# A nanobody against a FeoA-like domain

The target is a ferrous iron transporter FeoA-like domain-containing protein from an unclassified Chloroflexota bacterium. The sequence shown may be just one domain of it, and the binder is a 121-residue nanobody.

Target sequence: MRKSESPTQECALADLPAGVPARVVAIDEERLLVLAAHGIRPGVVVSVEDDAPFGGPRIIRLGPARLAIARVVAAAIRVRPEPAADAARTR

Starting nanobody: EVQLVESGGGLVQPGGSLRLSCAASGSIFNIIFMAWYRQAPGKGRELVAGIFGDGSTNYADSVKGRFTISRDNAKNTLYLQMNSLRPEDTAVYYCAFLRYPEGEDRSKVYWGQGTLVTVSS

The predicted pose of the binder on its target:
Amino acid sequence: MRKSESPTQECALADLPAGVPARVVAIDEERLLVLAAHGIRPGVVVSVEDDAPFGGPRIIRLGPARLAIARVVAAAIRVRPEPAADAARTR
Amino acid sequence: EVQLVESGGGLVQPGGSLRLSCAASGSIFNIIFMAWYRQAPGKGRELVAGIFGDGSTNYADSVKGRFTISRDNAKNTLYLQMNSLRPEDTAVYYCAFLRYPEGEDRSKVYWGQGTLVTVSS
Repeated sequence: MRKSESPTQECALADLPAGVPARVVAIDEERLLVLAAHGIRPGVVVSVEDDAPFGGPRIIRLGPARLAIARVVAAAIRVRPEPAADAARTR
Repeated sequence: EVQLVESGGGLVQPGGSLRLSCAASGSIFNIIFMAWYRQAPGKGRELVAGIFGDGSTNYADSVKGRFTISRDNAKNTLYLQMNSLRPEDTAVYYCAFLRYPEGEDRSKVYWGQGTLVTVSS
């Protein structure tokens, strides 16, 4: 499965550098409902604050909340890094 | 602060079972991930099983179907039930809790001292 992206700097949440705000652009169909129940859906802004050690989950910030996301799940979430001003408008 | 104490390790024959416990003590928990890791002699530490904040679980492929992670919130205790043990499961098993301390932008990982599991004839 190719991870290279279209002409906008899209990447998987699994590959997003720490501290970079990014907007969710797409999620695998089979994960849409479950992730939306946790507030992760197309259009929301996330950033990676940390990673649990030794291949553990990514720790993301979603508004005031912090969530641990398994790396395989993060690989299924497409994001686009955004300028800080636009990212701040997510709510 | 959080202190973690593992117990339940020991020597067991292949095909046997052990149940590991990790008792957590200390102040208030903003714990977002709880897990068991293991480190075999001469190898790096690896994630074995984890529980996320929503109660969902994840397992290393090598232990799926044999190991079960669970927690008891009333006792602040994390468990690992290990069935159908194999010699390659021999390792020191570590409990880890990942927490966000109040007023901080970084998570903190708390580790137990480890408990040795040896699977041998």

The site lies mainly along two strands of the target, where nonpolar Ala52, Pro57, Ile59, Leu67 and Ala68 accompany charged Glu49, Asp50 and Arg66. A loop contributes Pro53 and Phe54, and a helix adds His38. Numbering is sequential along each chain and follows no antibody scheme.

At the outset, the binder's framework meets the target's Pro53 and Phe54, CDR1 lies against Pro57 and Ile59, and CDR2 reaches Pro57, Ala68, Ala70 and His38. CDR3 spans both nonpolar and charged residues.

All structures and outcomes here are computed, with the effect of each mutation inferred from a predicted complex rather than measured. Every variant is made from, and compared with, the parent, meaning the best design up to that point.

## Val109Asp

The predicted effect of Val109Asp on binding is negative. In the parent, this CDR3 valine rests against the target's Pro53, whereas the variant cannot be placed on the target with confidence. A carboxylate probably gains too little from a proline ring to repay its loss of water. Valine stays.

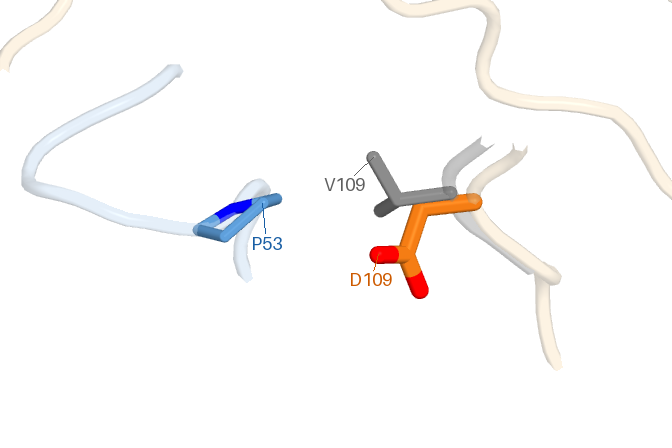
Val109Asp beside the target's Pro53, with the old side chain in gray, the new one in orange and target residues in blue. Throughout, dashed lines are the polar contacts of just the one model drawn; only those that persist from model to model count as bonds in the text.

## Ser107Pro

What is modeled here is Ser107Pro, and it appears to enhance binding. The CDR3 serine donates a hydrogen bond to the target's Asp50, while proline simply lies against that residue. The binder's Leu98 also loses contact with the target's Ala52, so the contacts alone do not explain the gain. Proline may steady the loop in a useful shape, and this variant becomes the parent.

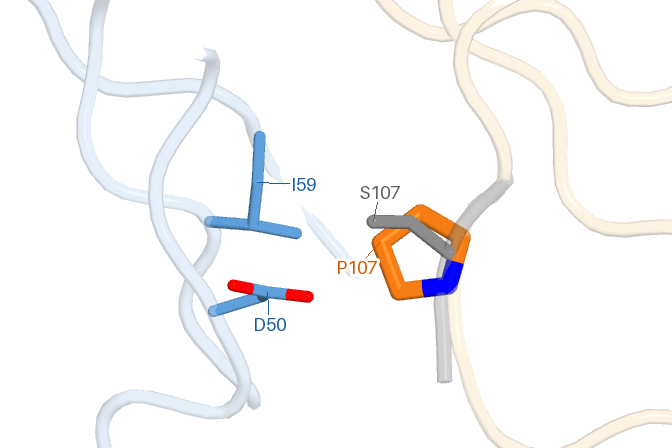
Ser107Pro with the target's Asp50 and Ile59.

## Tyr100Asp + Glu104Gln

Given Tyr100Asp + Glu104Gln, the model expects diminished binding. In CDR3, Tyr100 hydrogen bonds to the target's Glu49 and lies against Ile59 and Arg66. Aspartate forms a salt bridge with Arg66 but reaches neither of the others, and residue 104 only grazes Arg66 in either form.

The binder's Asp105 gains a backbone hydrogen bond to Arg66, while its Ile32 and Pro107 lose the target's Ile59 and Asp50, respectively. Removal of the tyrosine is the likelier cause, though this pair cannot establish it. Neither mutation is kept.

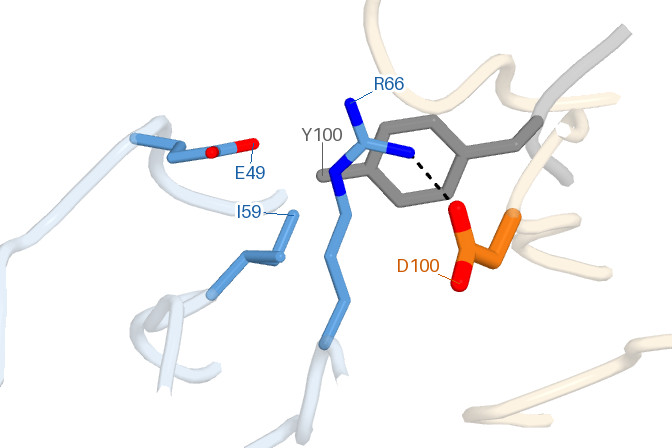
Tyr100Asp with the target's Glu49, Ile59 and Arg66.

## Asp105Arg + Pro107Asn

Asp105Arg + Pro107Asn seems to diminish predicted affinity sharply. The binder's Asp105 has a salt bridge to the target's Arg66, but arginine in its place finds no stable partner. Asn107 gives up proline's contact with the target's Asp50 and only brushes Ile59 and Arg66. A new hydrogen bond from the binder's Tyr100 to Arg66 does not compensate. Charge repulsion and a looser CDR3 could both contribute, and the parent stands.

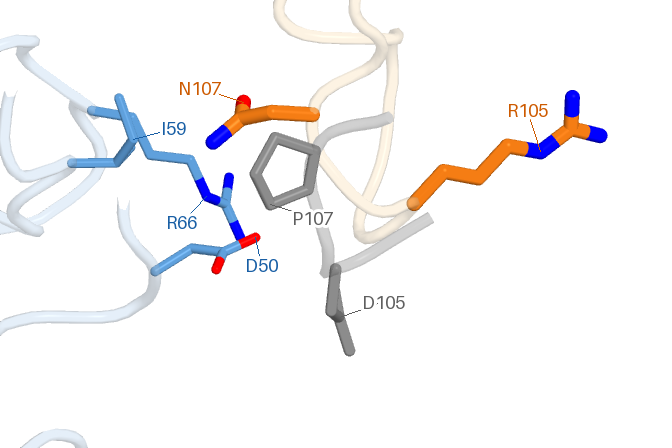
Asp105Arg + Pro107Asn with the target's Asp50, Ile59 and Arg66.

## Tyr100Phe

The Tyr100Phe variant, set against the parent, is predicted to be a far weaker binder. Phenylalanine keeps the ring against the target's Ile59 and Arg66 but loses the hydrogen bond to Glu49. Because the two side chains differ only by a hydroxyl, that bond appears to be a major part of what tyrosine provides. Tyrosine is retained.

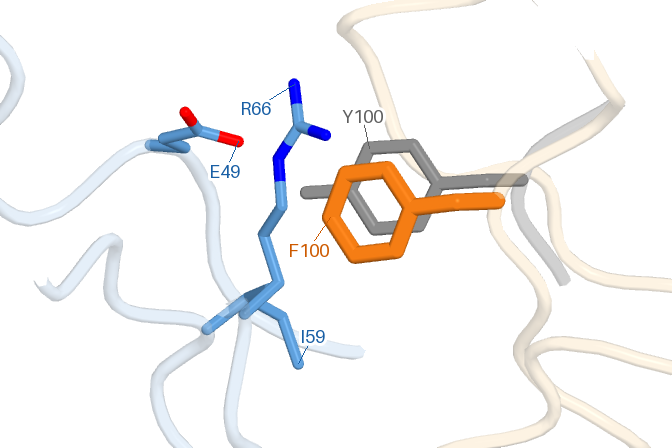
Tyr100Phe with the target's Glu49, Ile59 and Arg66.

## Tyr100Val

The computed effect of Tyr100Val on binding is strongly negative, and the model finds no reliable arrangement of the complex. Short, branched valine has no hydroxyl for the target's Glu49 and no broad ring for Ile59 and Arg66. Nonpolar character alone seems insufficient here, and the mutation is dropped.

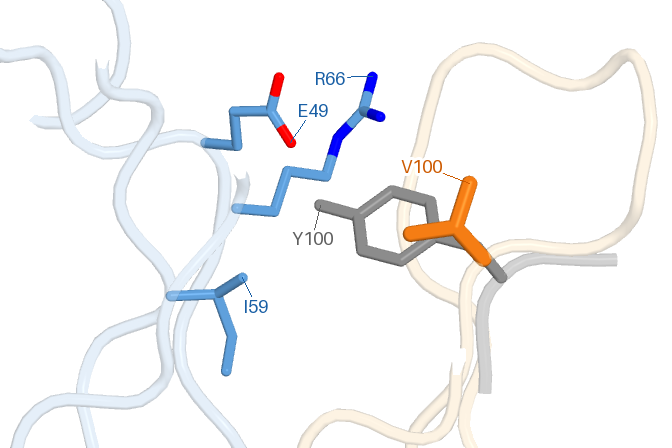
Tyr100Val with the target's Glu49, Ile59 and Arg66.

## Phe52Leu + Asp54Gln

Modeled together, Phe52Leu + Asp54Gln appears to enhance binding. In CDR2, Phe52 covers the target's Pro57, Ala68, Ile69 and Ala70, and the smaller leucine keeps only Pro57 and Ala68. Gln54 still touches the target's His38, without the hydrogen bond that aspartate makes.

Elsewhere, the binder's Ile32 gains the target's Arg66 and Leu67, and its Leu98 regains Ala52. A slimmer, less charged CDR2 may let the neighboring loops settle closer, although neither mutation can be credited alone. Both pass into the new parent.

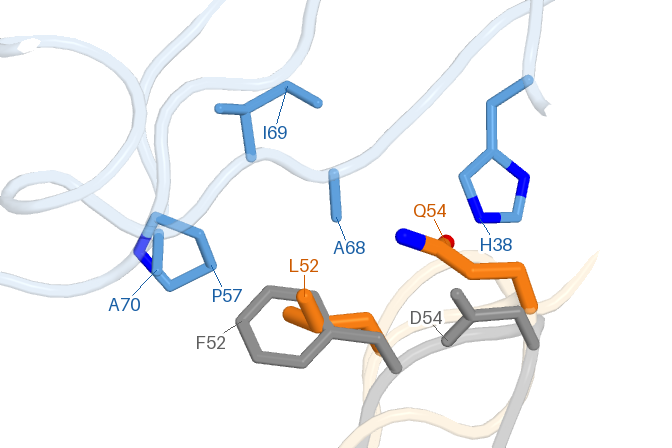
Phe52Leu + Asp54Gln with the target's His38, Pro57, Ala68, Ile69 and Ala70.

## Asp105Gly

With Asp105Gly, the model expects diminished binding. The salt bridge to the target's Arg66 disappears, and glycine makes only glancing contact with Glu49 and Arg66. The cost could come from removing a polar side chain or from the extra freedom that glycine gives CDR3. Aspartate stays.

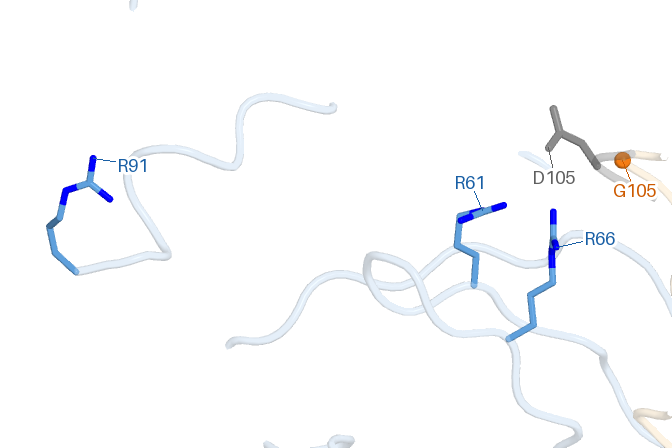
Asp105Gly with the target's Arg61, Arg66 and Arg91.

## Tyr100Asp

Tyr100Asp on its own seems to reduce predicted affinity greatly. Aspartate again trades tyrosine's contacts with the target's Glu49 and Ile59 for a salt bridge to Arg66, and the binder's Asp105 again adds a backbone hydrogen bond to Arg66. The binder's Ile32 loses the target's Leu67, and its Pro107 loses Asp50. In this parent the mutation is harmful without help from Glu104Gln, and it is discarded.

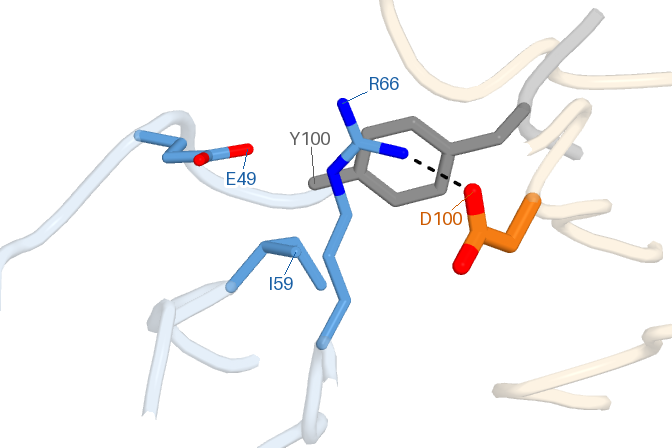
Tyr100Asp with the target's Glu49, Ile59 and Arg66.

## Leu98Tyr

Compared with the parent, the Leu98Tyr variant is a much weaker binder in the model. The CDR3 leucine sits against the target's Ala52 and Ile59, and tyrosine keeps both while adding Pro53. However, the binder's Ile32 loses the target's Arg66 and Leu67, and a salt bridge that the parent makes from Arg106 to the target's Asp50 breaks. The larger ring may prop the surfaces apart, so that a local gain costs contacts elsewhere. Leucine remains.

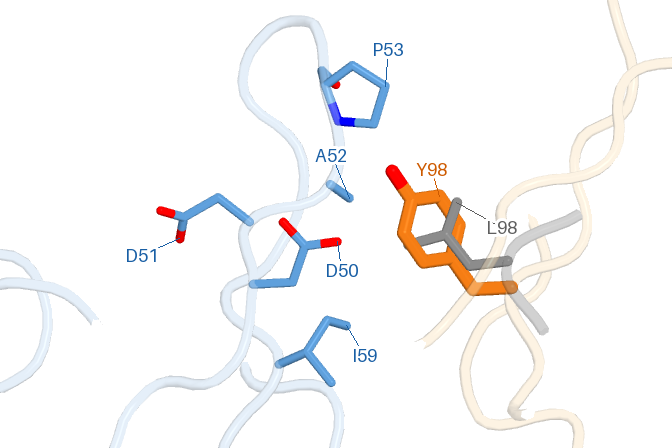
Leu98Tyr with the target's Asp50, Asp51, Ala52, Pro53 and Ile59.

## Tyr100Arg

The predicted effect of Tyr100Arg on binding is strongly negative. Arginine leaves tyrosine's partners on the target, Glu49, Ile59 and Arg66, and pairs with Asp50 instead. The whole binder shifts, separating its Ile32, Leu52 and Gln54 from the target's Leu67, Pro57 and His38, respectively. The new salt bridge seems to come at the expense of the wider fit, and the parent is unchanged.

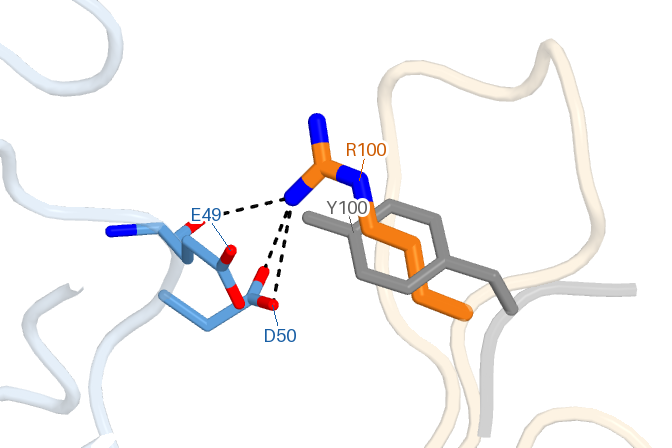
Tyr100Arg with the target's Glu49 and Asp50, the old binder laid onto the new pose.

## Phe33Tyr

The mutation modeled in this case is Phe33Tyr, and it appears to impair binding. Either CDR1 ring lies against the target's Ala52 and Pro57, so the contacts offer no clear explanation. The added hydroxyl may be partly buried on a nonpolar surface without a hydrogen-bond partner. Phenylalanine is kept.

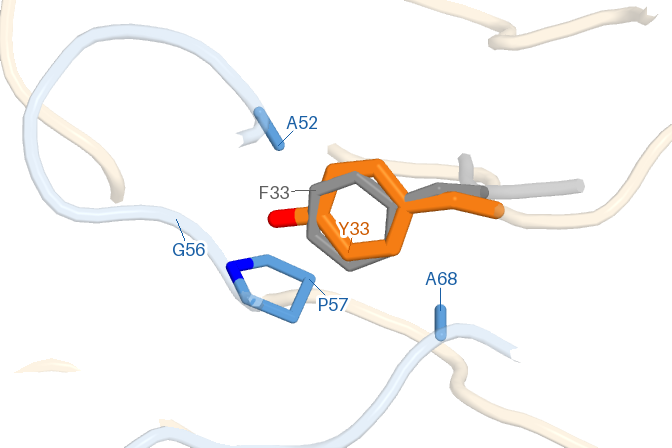
Phe33Tyr with the target's Ala52, Gly56, Pro57 and Ala68.

## Tyr100Phe + Glu104Arg

Given Tyr100Phe + Glu104Arg, the model expects greatly diminished binding. Phenylalanine again holds the target's Ile59 and Arg66 but cannot bond to Glu49, while arginine at 104 skims Arg66 just as glutamate does. The binder's Ile32 loses the target's Leu67, and its Arg106 loses the salt bridge to Asp50. The result resembles that of Tyr100Phe alone in an earlier parent, with no sign of rescue by the charge reversal. Neither mutation is adopted.

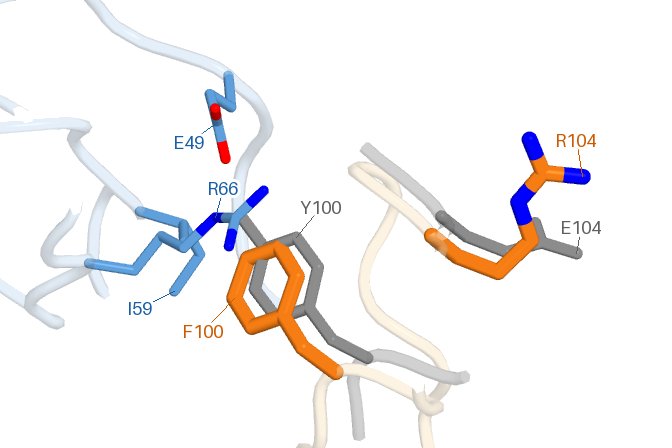
Tyr100Phe + Glu104Arg with the target's Glu49, Ile59 and Arg66.

## Asn58Leu

Asn58Leu seems to enhance predicted affinity. This CDR2 position lies at the rim of the interface, where both asparagine and leucine have only marginal contact with the target's Ala70. The contacts do not account for the improvement, although leucine may suit the nonpolar surroundings or help support CDR2. The variant becomes the parent.

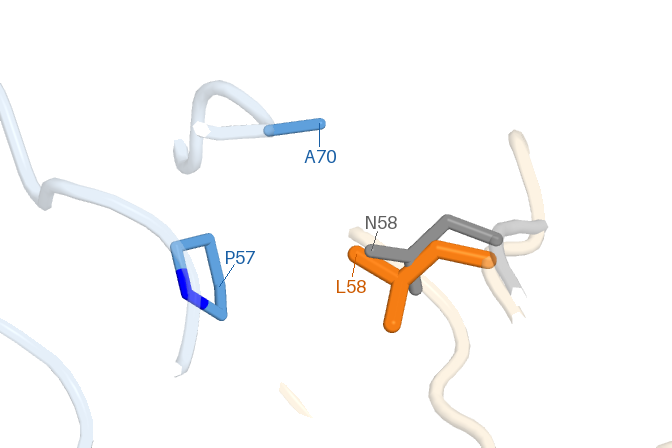
Asn58Leu with the target's Pro57 and Ala70.

## Ile32Pro + Phe33Leu

The Ile32Pro + Phe33Leu variant is predicted to bind far more weakly than the parent. In CDR1, Ile32 spans the target's Ile59, Arg66, Leu67 and Ala68, whereas proline scarcely reaches Ala68. Leucine at 33 keeps the target's Pro57 but loses Ala52. Both mutations reduce nonpolar coverage, and proline may also distort the loop. Their shares of the loss cannot be separated, and both are dropped.

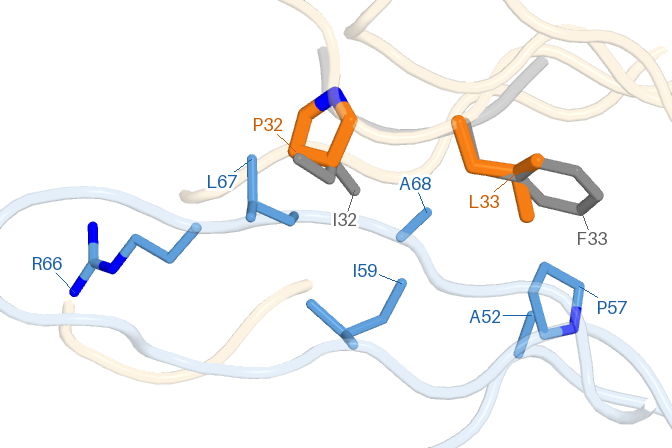
Ile32Pro + Phe33Leu with the target's Ala52, Pro57, Ile59, Arg66, Leu67 and Ala68.

## Phe33Ile + Leu52Val

The computed effect of Phe33Ile + Leu52Val on binding is strongly negative. Isoleucine at 33 keeps the target's Pro57 and exchanges Ala52 for Ile59 and Ala68. Valine at 52 keeps Ala68 but falls short of Pro57.

The binder's Leu98 trades the target's Ile59 for Pro53, and Gln54 loses a hydrogen bond that it makes in the parent to the backbone of the target's Ala68. The smaller, beta-branched pair probably fits this surface less well despite remaining hydrophobic. The parent stands.

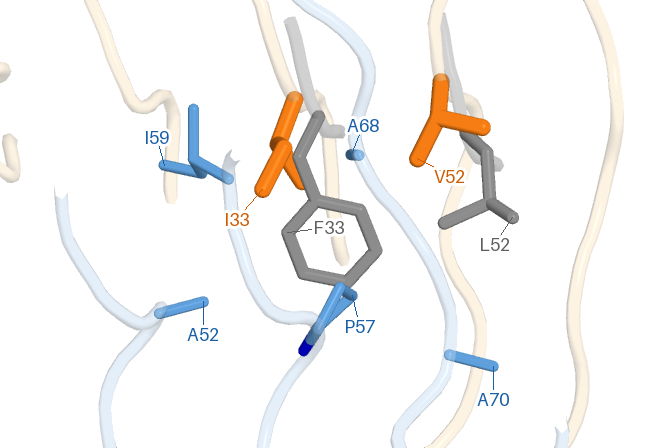
Phe33Ile + Leu52Val with the target's Ala52, Pro57, Ile59, Ala68 and Ala70.

## Tyr100Glu

When Tyr100Glu is modeled, it appears to impair binding severely. Like aspartate, glutamate forms a salt bridge with the target's Arg66 and gives up Glu49 and Ile59. The binder's Ile32 also loses the target's Leu67. A longer acid evidently still cannot replace the ring and hydroxyl, and it may be repelled by Glu49. Tyrosine stays.

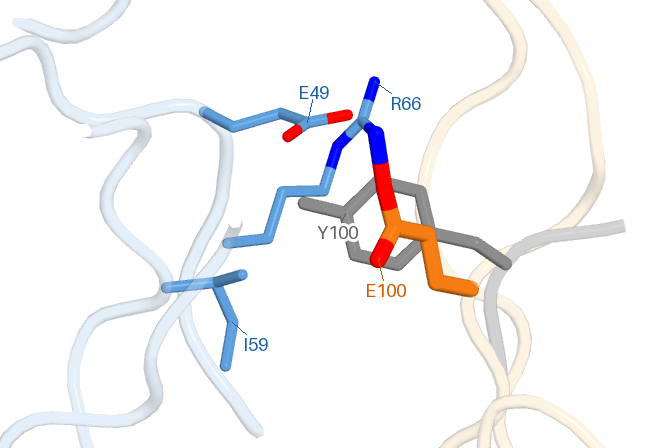
Tyr100Glu with the target's Glu49, Ile59 and Arg66.

## Asp105Asn

Given Asp105Asn, the model expects essentially unaltered binding. Asparagine loses the salt bridge to the target's Arg66 and only brushes Glu49 and Arg66. Glycine loses the same bridge and fares worse, which suggests that a small polar side chain, perhaps through its influence on loop shape, matters more than the charge. With no clear gain, the parent keeps aspartate.

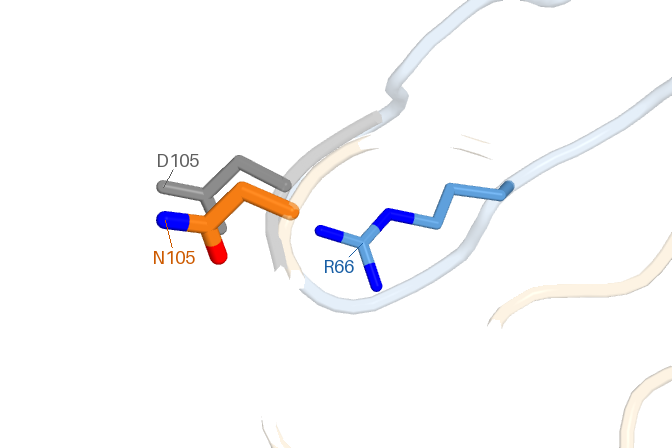
Asp105Asn with the target's Arg66.

## Leu52Asp

Leu52Asp seems to diminish predicted affinity. Leucine touches the target's Pro57 and Ala68, while aspartate leaves Pro57, lies against Leu67 and Ala68, and hydrogen bonds to the Ala68 backbone. The binder's Phe33 gains the target's Ile59 and Ala68, but its Ile32 loses Leu67. Its Gln54 moves to Leu67, giving up both His38 and its own bond to Ala68. These new contacts probably fail to offset the lost ones and the cost of a charge on a nonpolar patch. Leucine is retained.

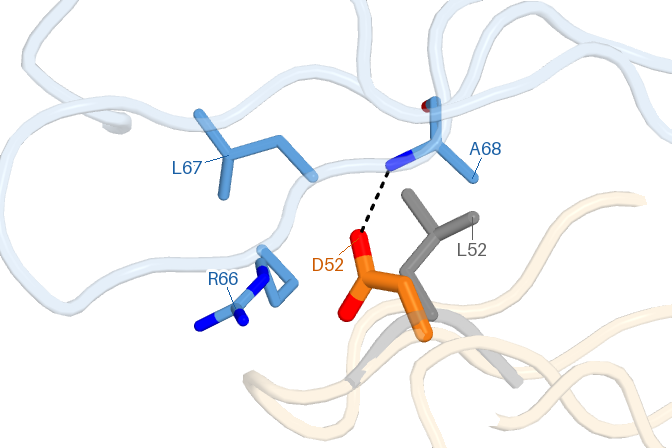
Leu52Asp with the target's Arg66, Leu67 and Ala68, the old binder laid onto the new pose.

## The resulting design

The best design overall carries Phe52Leu + Asp54Gln + Asn58Leu + Ser107Pro. It is predicted to bind far better than the starting nanobody, and its interface is modeled with confidence.

Final nanobody: EVQLVESGGGLVQPGGSLRLSCAASGSIFNIIFMAWYRQAPGKGRELVAGILGQGSTLYADSVKGRFTISRDNAKNTLYLQMNSLRPEDTAVYYCAFLRYPEGEDRPKVYWGQGTLVTVSS

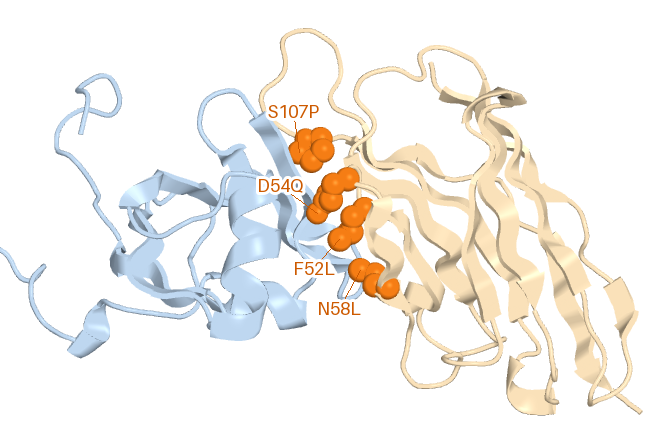
The whole final complex, with the target in pale blue, the binder in pale orange and the side chains that differ from the start as orange spheres.

## What this target wants from a binder

The predictions most clearly favor tyrosine at binder position 100, with its ring against the target's Ile59 and Arg66 and its hydroxyl bonded to Glu49. Every replacement tried fares much worse, even those that form salt bridges.

Around it, they favor nonpolar side chains of well-matched size. The binder's Ile32, Phe33, Leu52 and Leu98 cover the target's Ala52, Pro57, Ile59, Leu67 and Ala68. Val109 joins framework residues Tyr37, Arg45 and Trp111 around the target's Pro53 and Phe54, although those framework positions are untested.

At the edges, the model prefers proline at 107, leucine at 58 and glutamine at 54, the last judged only together with Leu52. Position 105 accepts aspartate or asparagine, and the unvaried Arg106 pairs with the target's Asp50.

The predictions argue against acids at binder positions 52 and 109, a tyrosine at 33 or 98, glycine at 105, and shrinking residue 33 together with 32 or 52. On this surface, a new contact is seldom worth disturbing the fit of its neighbors.